Interviewer: How does a minibinder grip a site that mixes charged side chains with exposed hydrophobic ones, much of it on loops? That is the problem posed by a DUF3253 domain-containing protein from Alphaproteobacteria.

The target sequence is: MADEAAIEETMLRLVSERGADKTCCPSEIARALGGPHPDGWSPLMQPVRRVAVRLTKAGRVQILRKGKPVEDPDDFRGIYRLSLPRA

The starting binder, 88 residues long, is: LNLSDEEIIILVAELAFDEPISEKVAKRIAKRLSKKQLNKLKEGYAKIRGLSKKMQSWKMFRVIWDAGIDVEDLLDLIDEVDDEEENN

Modelled complex:
Amino acid sequence: MADEAAIEETMLRLVSERGADKTCCPSEIARALGGPHPDGWSPLMQPVRRVAVRLTKAGRVQILRKGKPVEDPDDFRGIYRLSLPRA
Amino acid sequence: LNLSDEEIIILVAELAFDEPISEKVAKRIAKRLSKKQLNKLKEGYAKIRGLSKKMQSWKMFRVIWDAGIDVEDLLDLIDEVDDEEENN
Repeated sequence: MADEAAIEETMLRLVSERGADKTCCPSEIARALGGPHPDGWSPLMQPVRRVAVRLTKAGRVQILRKGKPVEDPDDFRGIYRLSLPRA
Repeated sequence: LNLSDEEIIILVAELAFDEPISEKVAKRIAKRLSKKQLNKLKEGYAKIRGLSKKMQSWKMFRVIWDAGIDVEDLLDLIDEVDDEEENN
């Protein structure tokens, strides 16, 4: 099944394909690996979040809430999006 | 189980997205959904309410799907209503 390395590769690909001005929903990454039905993709949402936090700390992606970067990737809740890092 | 329309929306947002919303936001979201969709959400939640919170959160995406609601459309709706509520 999908593991964190596959999630990382998929996340970086989708975020890069969107480009600097657009965002990617974490469910898009989950669906790319787990298929269109929520039984297949919804268990991936937690590992997707873990990878998103790790890559944000590494400066490779950015977690956004309401269009703004989160201040602490370890301490946020709610709906979030992913993008390439911005200056 | 006798949930109001806004109560089921608050539960859905919390369980599926970890997103706290006010009763006012929930009422406005509920108005954007059909009565059938709202009733199916309530029926789906009733089937999972006895499970742990972790399991309810996982299964809530299935509840949304079975109600005929697209998860990303629901996310967009929540974002839209939050913007409107700030001006009311």

Designer: We can compare each mutant with the reference, meaning the best design so far. All the structures and outcomes are predictions, with no measured affinities behind them.

Interviewer: What does P20R+D76I do?

Designer: It is predicted to be tolerated, with no gain, so the start remains the reference. Binder Pro20 rests against target Arg77, and arginine there brings like charges together. Ile76 gives up a salt bridge to target Arg81. The contacts don't explain why this costs so little.

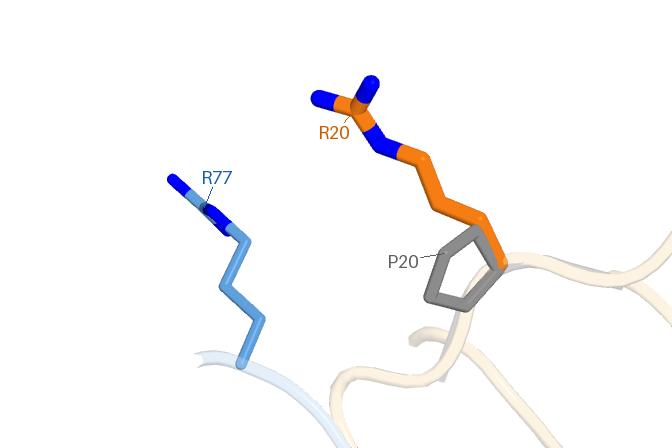
P20R beside target Arg77, with the old side chain gray, the new one orange and the target blue. Dashes in these pictures mark polar contacts in a single prediction; only those that persist from model to model count as bonds in the text.

Interviewer: And R62Y+D79K?

Designer: This mutant is expected to be a weaker binder, and it has no reliable bound structure. In the reference, binder Arg62 pairs with target Asp39, and binder Asp79 with target Arg81. Removing one charge and reversing the other probably breaks both bridges.

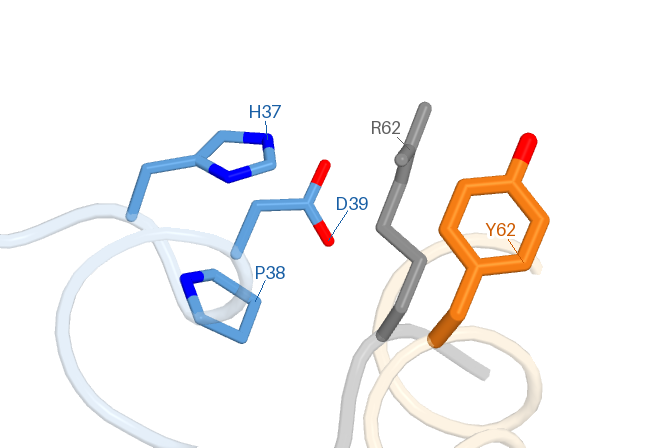
R62Y with target His37, Pro38 and Asp39.

Interviewer: What about P20R+R62H?

Designer: The pair is predicted to be neutral and is not kept. Binder Arg20 again lies near target Arg77. On helix 4, His62 replaces the salt bridge to target Asp39 with a hydrogen bond, which may be an adequate substitute.

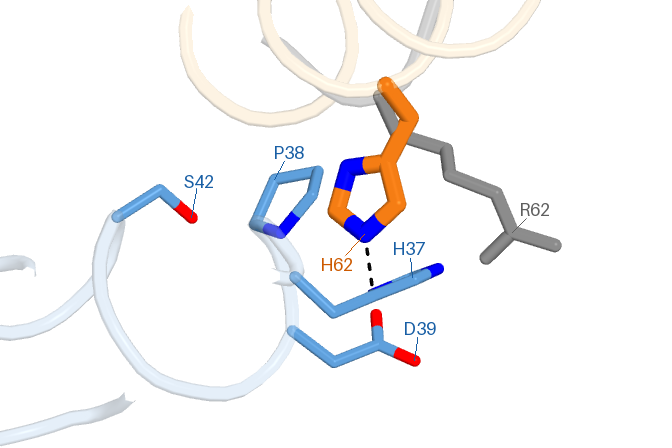
R62H with target His37, Pro38, Asp39 and Ser42.

Interviewer: How does W65I+E72T fare?

Designer: It is predicted to be damaging, and its placement is uncertain. Binder Trp65 normally covers target His37 and Pro38, while binder Glu72 hydrogen-bonds to target Ser27 and pairs with Arg31. The shorter replacements may reach neither patch.

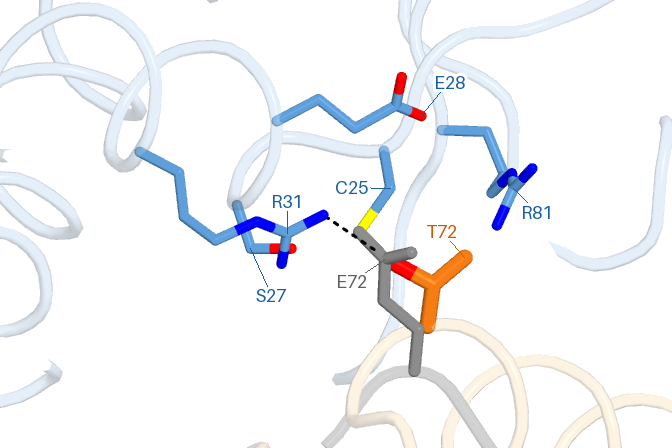
E72T with target Ser27, Glu28 and Arg31.

Interviewer: And P20Y+W65T?

Designer: We expect a weaker binder, again without a dependable pose. Both mutants lacking binder Trp65 suffer, suggesting that its broad ring matters against target His37 and Pro38, though neither isolates that change.

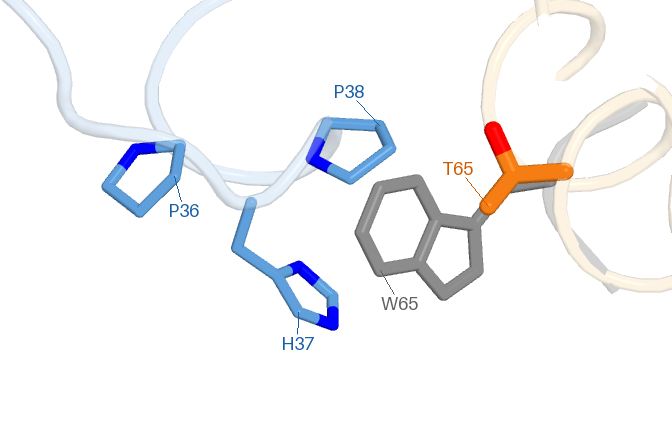
W65T with target Pro36, His37 and Pro38.

Interviewer: What happens with W58L+D82Q?

Designer: It is predicted to be advantageous and becomes the reference. On helix 4, Trp58 only grazes target Ser42, whereas Leu58 nestles against Ser42 and Pro43. Binder Gln82 gives up a salt bridge to target Lys66. A better fit for leucine is plausible, but the two changes share the credit.

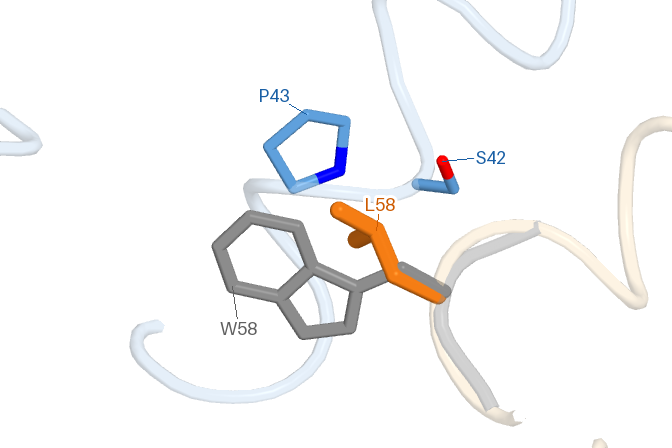
W58L with target Ser42 and Pro43.

Interviewer: And R62S alone?

Designer: This is expected to be a stronger binder, so it carries forward. Serine trades the salt bridge with target Asp39 for a hydrogen bond. Binder Leu58 gains a backbone hydrogen bond with target Ser42, and binder Phe61 reaches target Pro38, so helix 4 may settle more snugly.

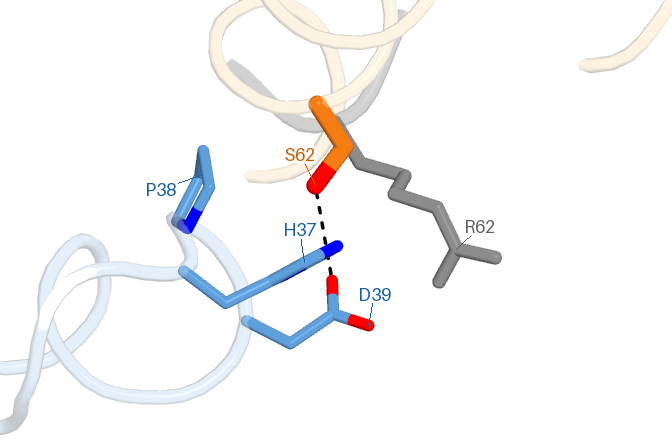
R62S with target His37, Pro38 and Asp39.

Interviewer: What about D18Y+F61S?

Designer: It is predicted to be severely damaging, with no trustworthy pose. Binder Asp18 normally pairs with target Arg77 while its backbone bonds to that of Gly78. Binder Phe61 lies against target Pro38, Trp41, Ser42 and Met45. Losing either the charge or the ring could be responsible.

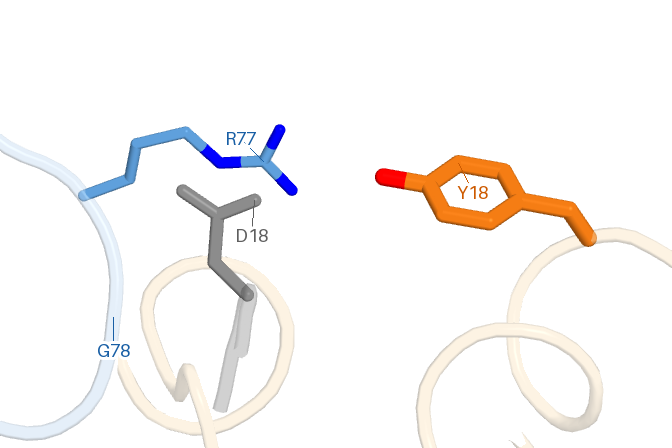
D18Y laid onto the earlier design's pose, with target Arg77 and Gly78.

Interviewer: How does F61Y compare?

Designer: Tyrosine is predicted to be tolerated, leaving the reference unchanged. It touches the same four target residues as phenylalanine, suggesting that the ring does the work and the hydroxyl adds little.

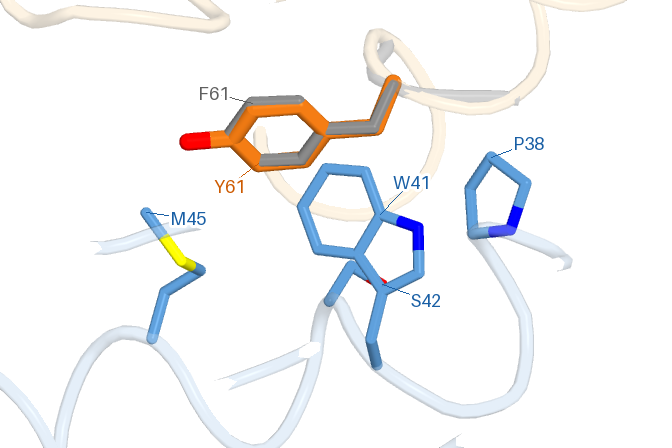
F61Y with target Pro38, Trp41, Ser42 and Met45.

Interviewer: And E19Y+L58Q?

Designer: A much weaker binder is expected, and it cannot be placed reliably. In the binder's loop, Glu19 pairs with target Arg65 and hydrogen-bonds to the backbone of target Ile79. Tyrosine lacks that charge, while glutamine makes binder position 58 polar. Either could hurt.

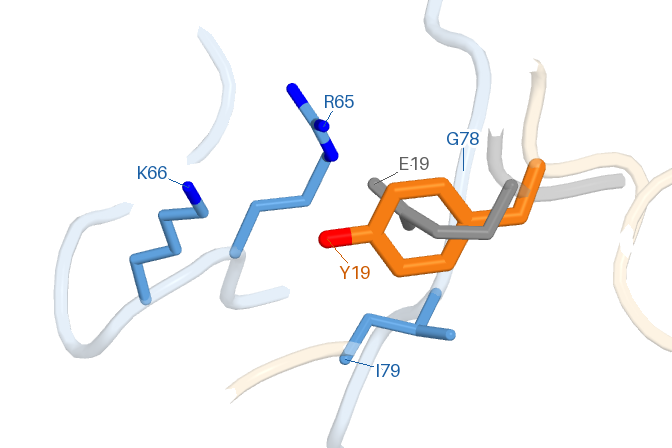
E19Y with target Arg65, Lys66, Gly78 and Ile79.

Interviewer: What does F17Y+S62R do?

Designer: Predicted binding is about the same, so neither change is kept. Binder Tyr17 leans on target Ile79 as phenylalanine does. Binder Arg62 regains target His37 and the Asp39 bridge, while Phe61 loses target Pro38, perhaps an even trade.

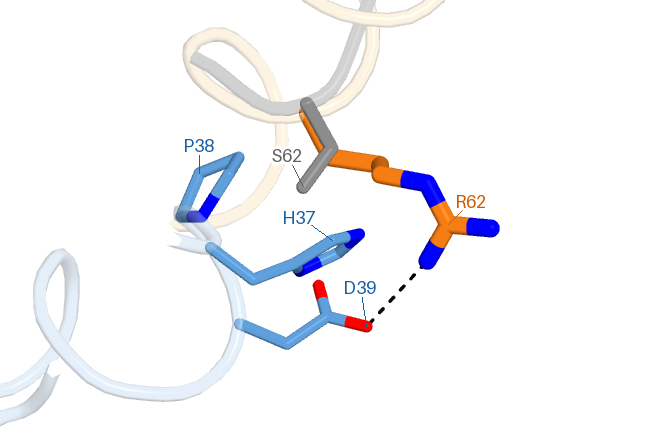
S62R with target His37, Pro38 and Asp39.

Interviewer: And L75M+D79E?

Designer: These helix 5 changes are predicted to be advantageous, and both enter the reference. Binder Met75 keeps contact with target Ile79 but not Arg81. Binder Glu79 preserves the Arg81 bridge and also touches target Ile79. Its extra methylene may help, though its effect is not isolated.

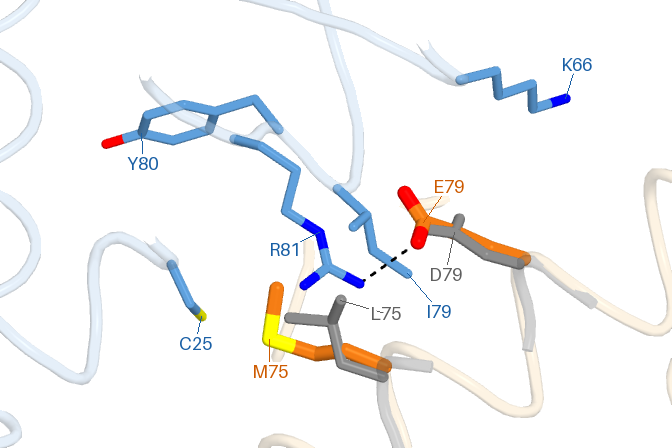
L75M+D79E with target Ile79, Tyr80 and Arg81.

Interviewer: What about D76Q+E79K?

Designer: That is predicted to be very damaging. Both binder acids pair with target Arg81, and neither replacement holds a lasting contact. Since losing Asp76 is tolerated in an earlier mutant, the likelier cause is the charge reversal, or losing both bridges together.

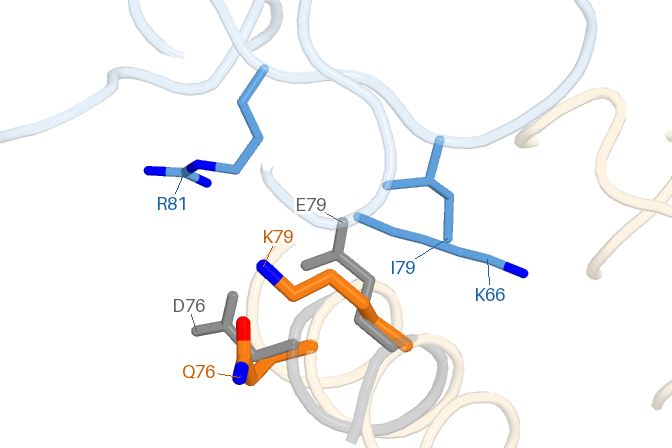
D76Q+E79K with target Lys66, Ile79 and Arg81.

Interviewer: How does V71W fare?

Designer: It is expected to be a weaker binder. Tryptophan touches target Trp41 just as valine does, but binder Glu19 stops packing against target Ile79. The added bulk may shift the binder across the site.

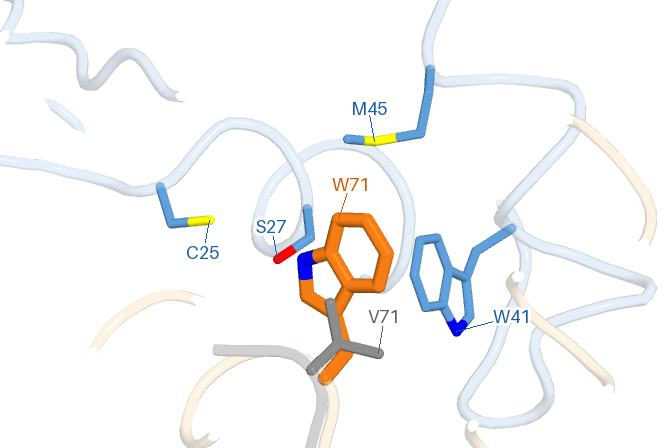
V71W with target Cys25, Ser27, Trp41 and Met45.

Interviewer: And L58I+S62R?

Designer: The pair is predicted to be advantageous and becomes the reference. Binder Ile58 keeps leucine's contacts and adds packing against target Ser42. Binder Arg62 spans target His37, Pro38 and Asp39, restoring the bridge, and Met75 now reaches target Arg81. Serine is favored earlier alongside Leu58, so arginine's value may depend on its neighbors.

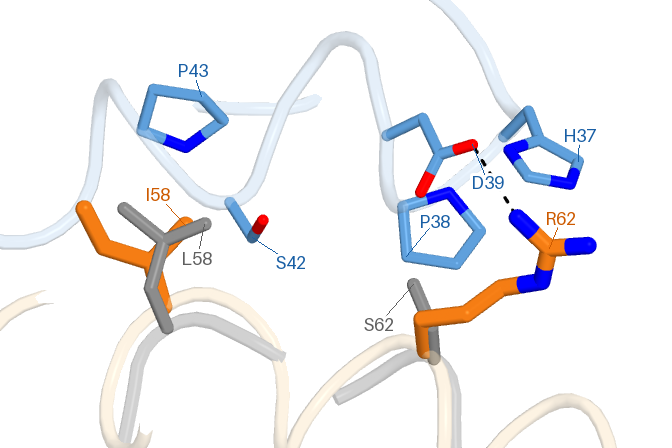
L58I+S62R with target His37, Pro38, Asp39, Ser42 and Pro43.

Interviewer: What happens with E19F+F61V?

Designer: It is expected to be a far weaker binder, with no credible bound arrangement. It removes both the charge facing target Arg65 and the ring against target Trp41, Ser42 and Met45. Their separate costs are unknown.

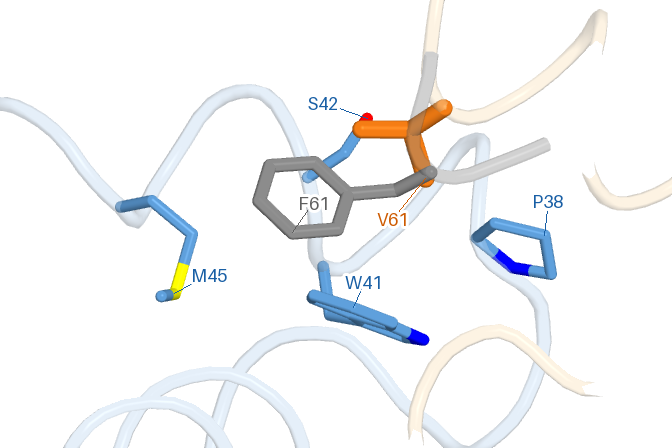
F61V with target Pro38, Trp41, Ser42 and Met45.

Interviewer: And F17V+M75V?

Designer: This is predicted to be damaging. Both valines still touch target Ile79, but binder position 75 loses target Arg81, and binder Glu72 loses target Cys25. The smaller side chains probably fill this region less well.

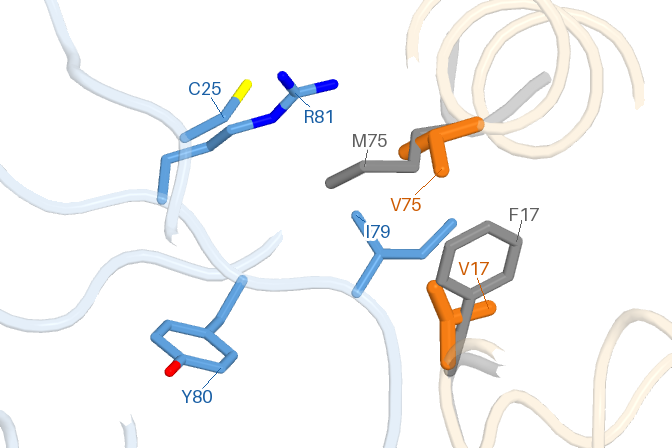
F17V+M75V with target Cys25, Ile79, Tyr80 and Arg81.

Interviewer: Which design is best overall?

Designer: The one carrying W58I+L75M+D79E+D82Q relative to the start. It is expected to be a far stronger binder, and its interface is predicted with confidence.

Its sequence is: LNLSDEEIIILVAELAFDEPISEKVAKRIAKRLSKKQLNKLKEGYAKIRGLSKKMQSIKMFRVIWDAGIDVEDLMDLIEEVQDEEENN

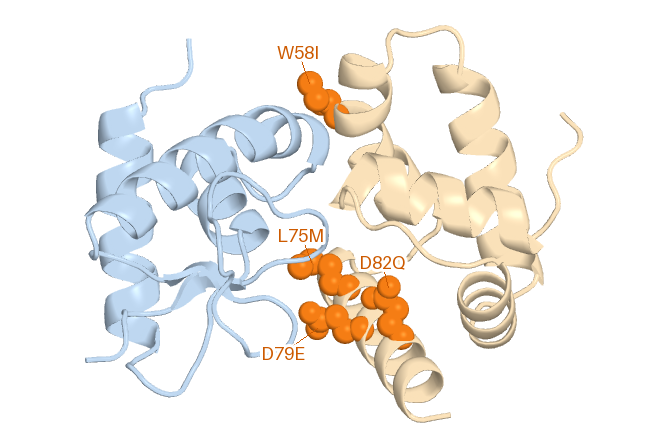
The final complex, with the target pale blue, the binder pale orange and side chains that differ from the start as orange spheres.

Interviewer: So what does this target want from a binder?

Designer: The predictions favor acids facing its arginines: binder Asp18 at target Arg77, Glu19 at Arg65, Glu72 at Arg31 and Glu79 at Arg81, where binder Asp76 seems more dispensable. They also favor substantial hydrophobic side chains at binder positions 17 and 75, around target Ile79.

On helix 4, they favor isoleucine or leucine at 58, phenylalanine or tyrosine at 61, tryptophan at 65, and a partner for target Asp39 at 62, whether arginine or serine. They argue against lysine at binder position 79, tryptophan at 71, aromatics in place of the loop acids, and small replacements for the rings at 61 and 65. Most of these preferences come from paired changes, so the role of any single residue remains an inference.